Minibinder edits against an IMD domain-containing protein

The target is an IMD domain-containing protein from Euteleostomi.

Target sequence: ATMSRTEEINKMTENVYKVKLQSLLYLVLVLQCFPVTFMESGVLDQFNPSLKNFVTMGKHYEKALTGVTVAAKGYFDALVKLGELASDSQGSKELGDTLFQMAEVHRQIQVQLEDVLKLFHSEMLAQLEQKLELDIKYLTVSSCICFSII

Starting binder: GRYLRVFLKLQRLTVKAQKKISKLLKKYEESDSPEEKAKIVDKIEEVIFDLIRKMVDAFDDFYNN

In silico complex, binder last:
């Protein structure tokens, strides 16, 4: 007998959590690079350029992930259309049902990727971008005061 | 000086979070329950939120000190 509907849904749900987990682990890797990037700035004068580069590369990463979600939507639409064609043919109804289920998995993956993008933007990139603006102002003032005293 | 102190704090924060995530990943791999796996992923997300907040706080301390 074929896998039950419940078993198929459970595997799809597990795959969605796997994608979310992978996205979270990539975020952790990015965050782990932050102390090294900070130290590679070395002495005080390099701090803001390294942080700015980190934010800039984060924006590039966000743009790349957005491109992935657009492609995923296109692929989802193609799977739905193929499922419709398969379902219209006698003898391929089960293939059509499977293609619709695959399309639903890809839709859920797209939603999870979009959620990770929102988290990355709202909790890290946007906050660090604002802090970068303050860091530049604060470090510039501190450097001017230090040079004036010396 | 001040930059080294911030670096060491940030490094300790990321190492601590990595250790927590590593333990959660082990539990994720050992789990047979999709519901338990989902809860573990939520806990990992919470650790990441906490790490981000602590890193932002470290910057605030740097500028307010």
């Amino acid at each position: 007998a074929t896998m039950s509907r419940t078993e198929e849904i459970n595997k799809m749900t597990e795959n969605v959590y796997k994608v979310k987990l992978q996205s979270l682990l990539y975020l952790v890797l990015v965050l782990q690079c932050f102390p090294v990037t900070f130290m590679e700035s070395g002495v005080l004068d390099q701090f803001n350029p390294s942080l700015k580069n980190f934010v800039t590369m984060g924006k590039h990463y966000e743009k790349a992930l957005t491109g992935v979600t657009v492609a995923a939507k296109g692929y989802f639409d193609a799977l739905v259309k193929l499922g419709e064609l398969a379902s219209d043919s006698q003898g391929s109804k089960e293939l059509g049902d499977t293609l619709f289920q695959m399309a639903e998995v890809h839709r859920q993956i797209q939603v999870q990727l979009e959620d990770v993008l929102k988290l990355f933007h709202s909790e890290m990139l946007a906050q660090l971008e604002q802090k970068l603006e303050l860091d530049i102002k604060y470090l510039t003032v501190s450097s001017c005061i230090c040079f004036s005293i010396i | 000086g001040r930059y080294l102190r911030v670096f060491l704090k940030l490094q300790r924060l990321t190492v601590k979070a990595q250790k927590k995530i590593s333990k959660l990943l082990k539990k994720y791999e050992e789990s047979d329950s999709p519901e338990e796996k989902a809860k573990i992923v939520d806990k990992i997300e919470e650790v990441i939120f906490d790490l981000i907040r602590k890193m932002v706080d470290a910057f605030d301390d740097f500028y307010n000190n």

All structures and outcomes here are computed predictions, and binding has not been measured.

Design 1 makes F7V/M55S in the starting binder, which has no reliable placement on the target and so no contacts to assign. It scores below this parent. Its own placement is just as uncertain, so contacts cannot explain the drop.

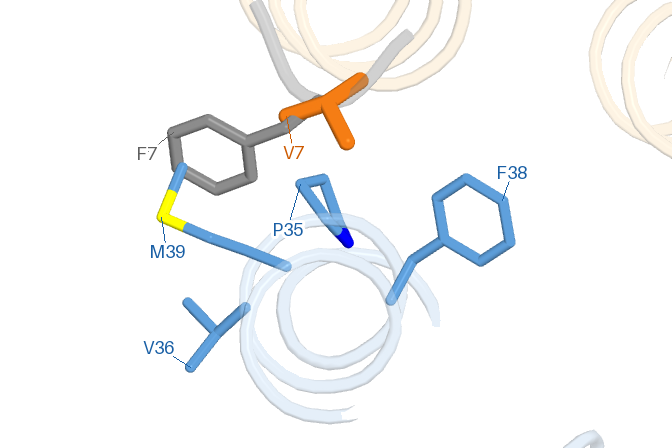
Binder edit F7V, with the old side chain in gray, the new one in orange, and target P35, V36, F38 and M39 in blue. These views use one predicted model apiece and draw its polar contacts as dashes; a bond that most other predictions lack is treated as absent in the text.

Design 2 tries F7Y/E45L on the same parent, again with the old contacts unknown. The pair is predicted to be deleterious. No clear binding mode emerges to suggest why, and the parent stays.

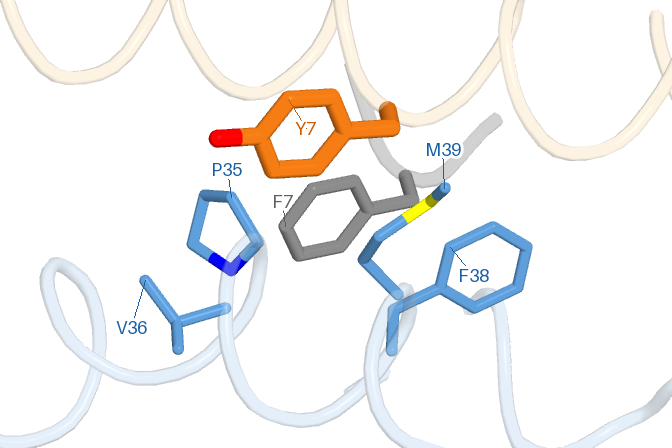
Binder edit F7Y with target P35, V36, F38 and M39.

Design 3 places D42L/V56A/F59M in the binder's second helix, at positions without defined contacts. It is predicted to improve binding and becomes the parent. The binder now has a definite pose: L42 lies against target Y17, M59 meets target F34 and F38, and A56 has no consistent partner. Leucine plausibly suits an aromatic ring better than a charged aspartate does, but no edit can be credited alone.

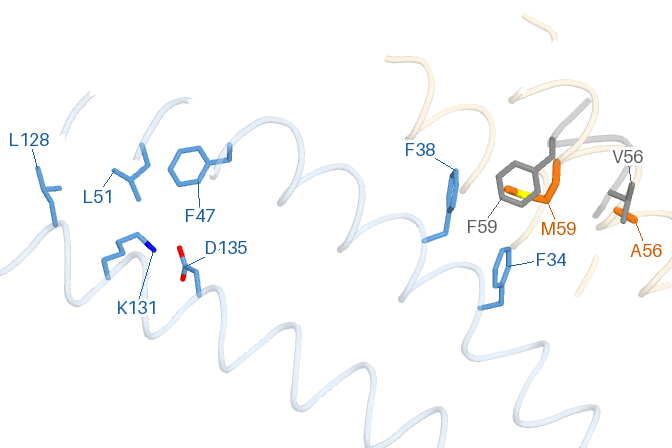
Binder edits F59M and V56A, with target residues including F34 and F38.

Design 4 is L4G/I48A. In the parent, L4 grazes target M39, while I48 sits against target L24, L27 and V28. The edits are predicted to be neutral and are not kept. G4 still grazes M39, and A48 only just reaches L24 and V28. New packing by binder Y3, I44 and E45, on target M39, L24 and K20 respectively, may offset the lost bulk.

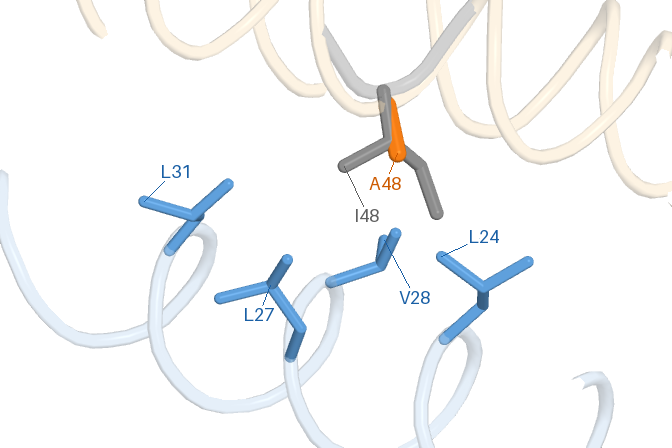
Binder edit I48A with target L24, L27, V28 and L31.

Design 5 carries F7Y/P34A. Binder F7 covers target P35, V36 and M39, and P34 brushes target N10. It scores about level with the parent, which stays. Y7 keeps the same partners, probably because the ring is preserved, and A34 lightly touches target N10 and E14.

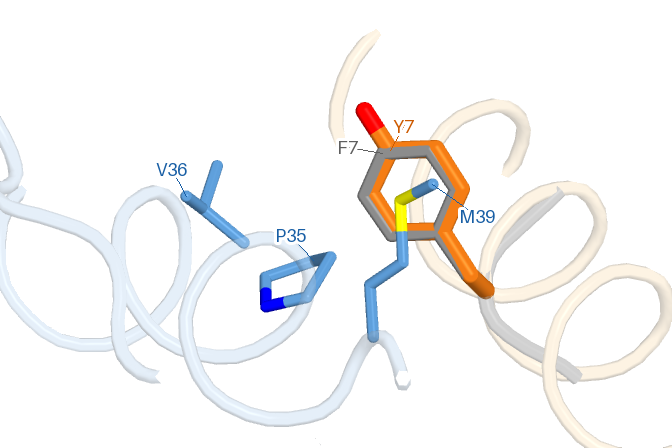
Binder edit F7Y with target P35, V36 and M39, the parent overlaid on the new pose.

Design 6 introduces V41E/I44L. Binder V41 nestles among target Y17, K20 and L21, while I44 skims target L21 and L24. The pair is predicted to be highly damaging. The binder can no longer be placed reliably. A charge in the largely nonpolar site of V41 is a likely cause, although I44L may contribute.

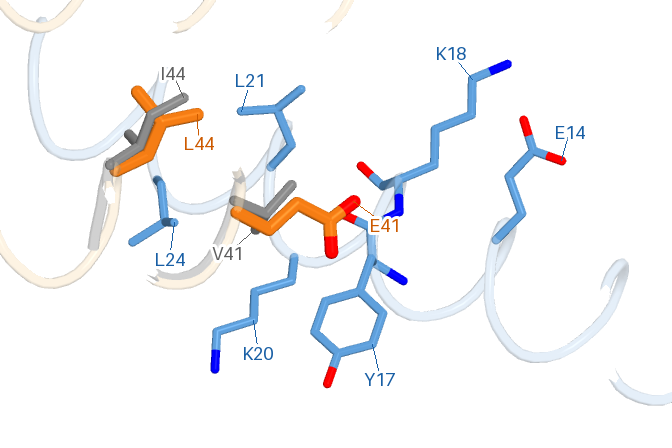
Binder edits V41E/I44L overlaid on the parent's pose, near target Y17, K20, L21 and L24.

Design 7 makes P34H/E45Q. Binder P34 lies just within reach of target N10, and E45 forms a salt bridge with target K20 while resting on L24. It scores far below the parent and has no dependable pose. Glutamine is similar to glutamate in size but uncharged, so the missing salt bridge may matter, though the histidine could also be responsible.

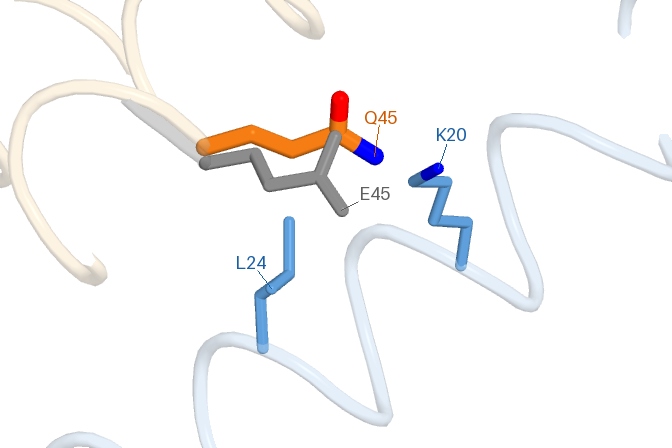
Binder edit E45Q overlaid on the parent's pose, with target K20 and L24.

Design 8 combines I48V/D60R. Binder I48 contacts target L24, L27 and V28, whereas D60 has no regular partner. The combination is predicted to be beneficial and is carried forward. V48 retains L24 and L27, and R60 forms a salt bridge with target E123. Binder F49 also gains packing on target Q112 and L113, and E45 on target K20. Replacing a negative charge with a positive one near E123 is a plausible reason, but the two edits are not separated.

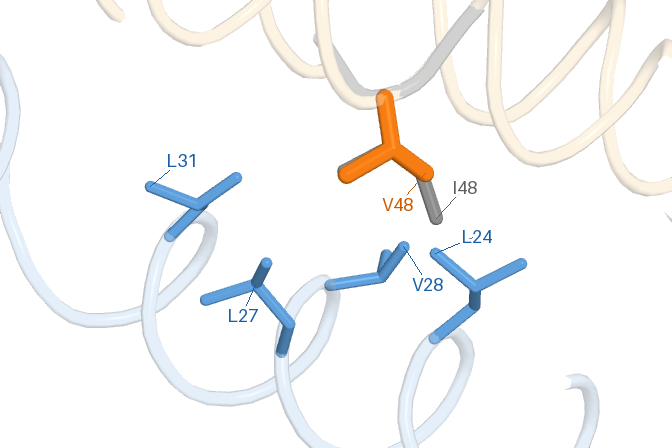
Binder edit I48V with target L24, L27, V28 and L31, the parent overlaid on the new pose.

Design 9 is F49D/A56L. Binder F49 lies across target Q112, L113 and V116, and A56 now fits against target L119 and E123. The edits are predicted to impair binding and are dropped. Neither new residue holds a contact, binder I52 loses target L27 and V116, and binder Q11 loses target P35. Aspartate probably suits this mostly hydrophobic patch poorly, and leucine may be too large for the alanine's space.

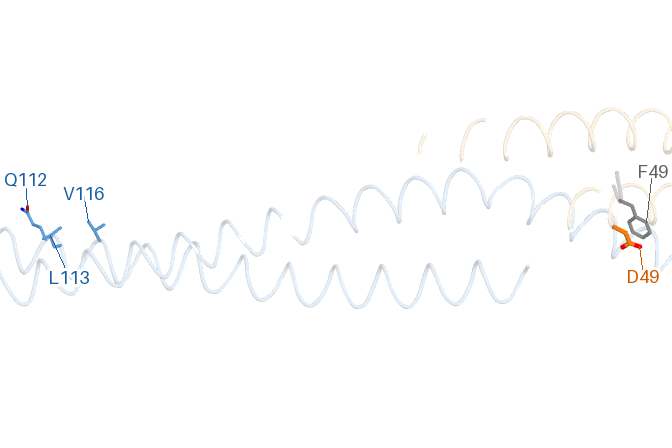
Binder edit F49D with target Q112, L113 and V116.

Design 10 puts V6I/Q18V in the first helix, where binder V6 touches target F38 and Q18 hydrogen-bonds to target Q32. It scores below the parent. Both positions keep their partners, but valine's side chain cannot make that hydrogen bond. The pose shifts, separating binder P34 from target E14 and binder F49 from target Q112 and L113. These losses together may explain the result.

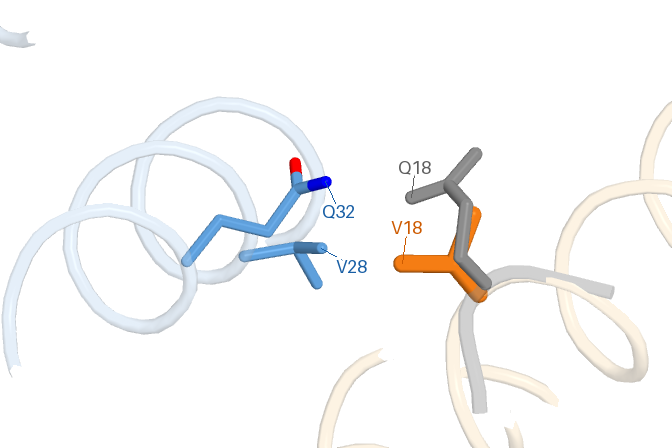
Binder edit Q18V with target V28 and Q32.

Design 11 tries F7A/T14V. Binder F7 rests on target P35, V36 and M39, and T14 on target Q32. The pair is predicted to be advantageous, making this the new parent. A7 keeps only M39, V14 stays on Q32, and binder R60 adds packing against target E123. Binder Q11 and I21 lose target P35 and V28, respectively. With so much contact given up, the interface offers no clear explanation for the gain.

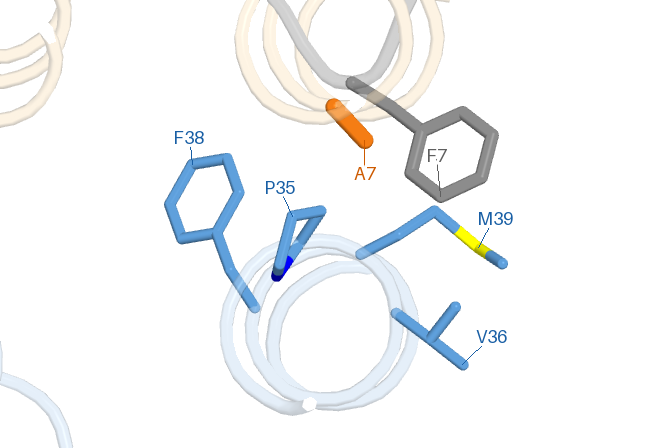
Binder edit F7A with target P35, V36, F38 and M39.

Design 12 carries K37R/E45D/V48E. Binder K37 has no lasting contact, E45 pairs with target K20 and touches L24, and V48 meets target L24 and L27. The set is predicted to be severely deleterious, and the pose becomes uncertain. The shorter aspartate may reach K20 poorly, and E48 would put a charge against leucines. Either could account for the loss.

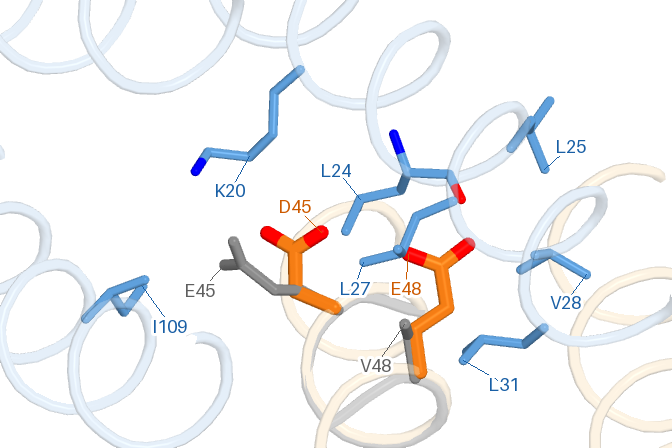
Binder edits E45D/V48E overlaid on the parent's pose, near target K20, L24, L27 and V28.

Design 13 makes L10M/F49L. Binder L10 sits on target F34 and P35, and F49 on target Q112, L113 and V116. The result falls far below the parent. Both positions keep their partners, M10 adds target F38, and more packing appears elsewhere, but binder Y63 loses its hydrogen bond to the backbone of target E123. That loss, or removal of the aromatic ring at position 49, may outweigh the extra contacts.

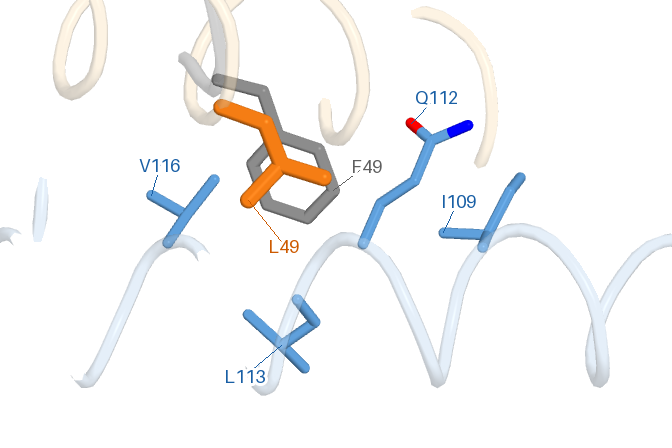
Binder edit F49L with target I109, Q112, L113 and V116.

Design 14 introduces P34A/K39Y/E46A. Binder P34 leans on target E14, K39 has no stable partner, and E46 grazes target Q112. These edits are predicted to impair binding greatly. A34 only brushes target N10 and E14, while Y39 and A46 hold no contacts. Such small changes do not readily explain so large a drop. P34A is tolerated in design 5, which casts suspicion on the other edits, though the parent there is different.

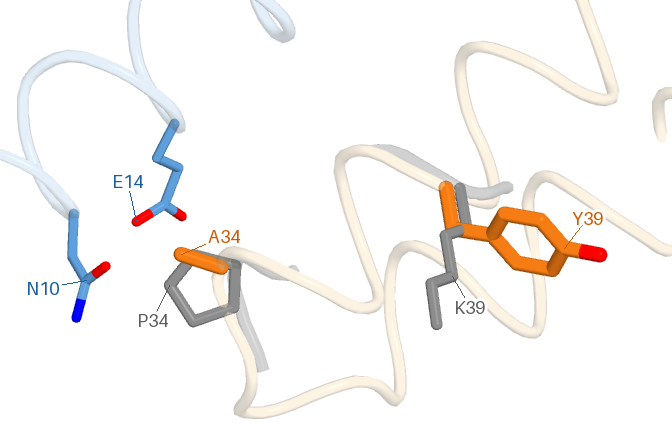
Binder edits P34A/K39Y with target N10 and E14.

Design 15 applies V6R/F62I to two binder residues that both contact target F38. It is predicted to be very damaging. R6 and I62 still reach F38, but target E123 loses its packing with binder R60 and its backbone hydrogen bond with binder Y63. Adding a charge and removing a ring beside F38 may unsettle this end of the interface.

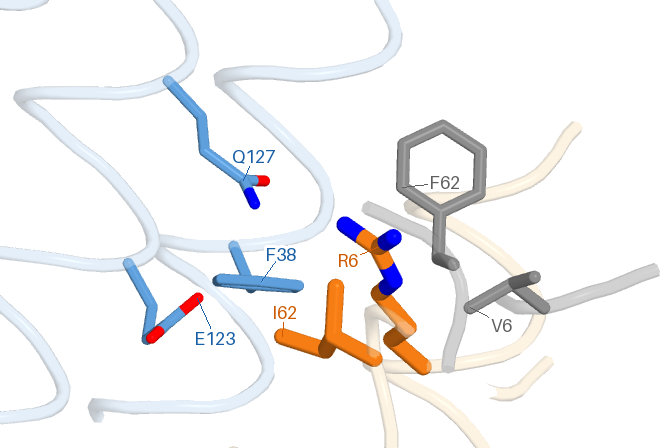
Binder edits F62I and V6R with target F38, E123 and Q127.

Design 16 is L8N/E46A. Binder L8 has no consistent target contact, and E46 only skims target Q112. It scores far below the parent. Neither new residue engages the target, and although binder L10 gains target F38, binder Y63 again loses its hydrogen bond. Asparagine may weaken the first helix. E46A also appears in design 14, so E46 may matter more than its contacts suggest, but it is never edited alone.

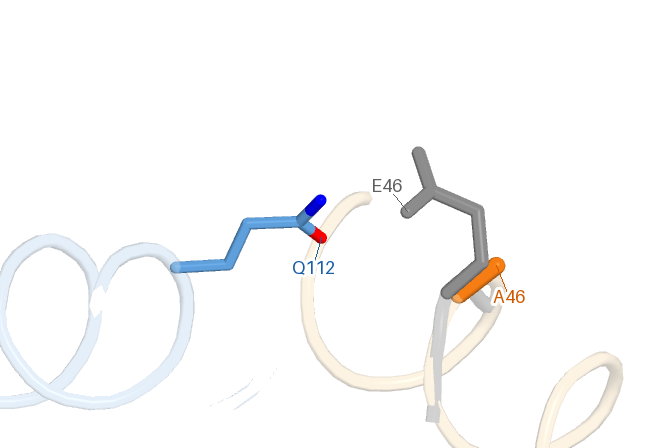
Binder edit E46A with target Q112.

The best overall is design 11, which carries F7A/T14V/D42L/I48V/V56A/F59M/D60R. It scores far above the starting binder and has a confidently predicted interface.

Final binder: GRYLRVALKLQRLVVKAQKKISKLLKKYEESDSPEEKAKIVLKIEEVVFDLIRKMADAMRDFYNN

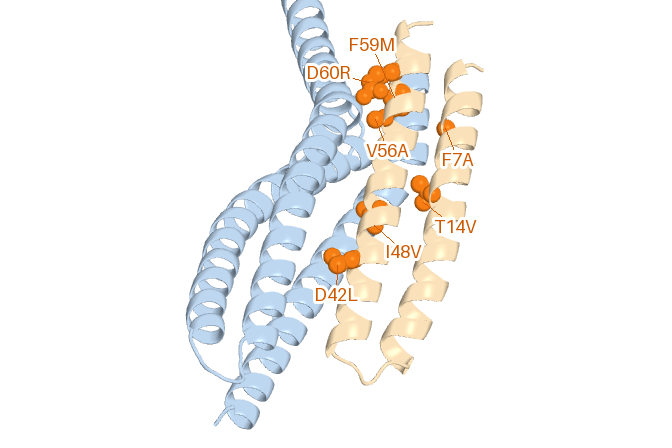
The final complex, with the target in pale blue, the binder in pale orange, and side chains that differ from the start as orange spheres.

For this target, the predictions favor a long hydrophobic face, carried mainly by the binder's second helix. Binder V41 and L42 cover target Y17, while binder V48, L51 and I52 follow target L24, L27 and L31. An aromatic residue at binder position 49 appears to suit target L113 and V116, and a small one at 56 fits beside target L119. Nonpolar binder V6, L10, M59 and F62 surround target F34 and F38, and binder position 7 needs no ring.

The favored polar contacts are binder E45 with target K20, binder R60 with target E123, and binder Y63 with the E123 backbone, along with binder Q18 near target Q32. Because the edits come in groups, each preference is an inference. The predictions argue against charges at binder positions 6, 41, 48 and 49, against shortening or neutralizing E45, against removing E46, and against changes that cost Y63 its hydrogen bond.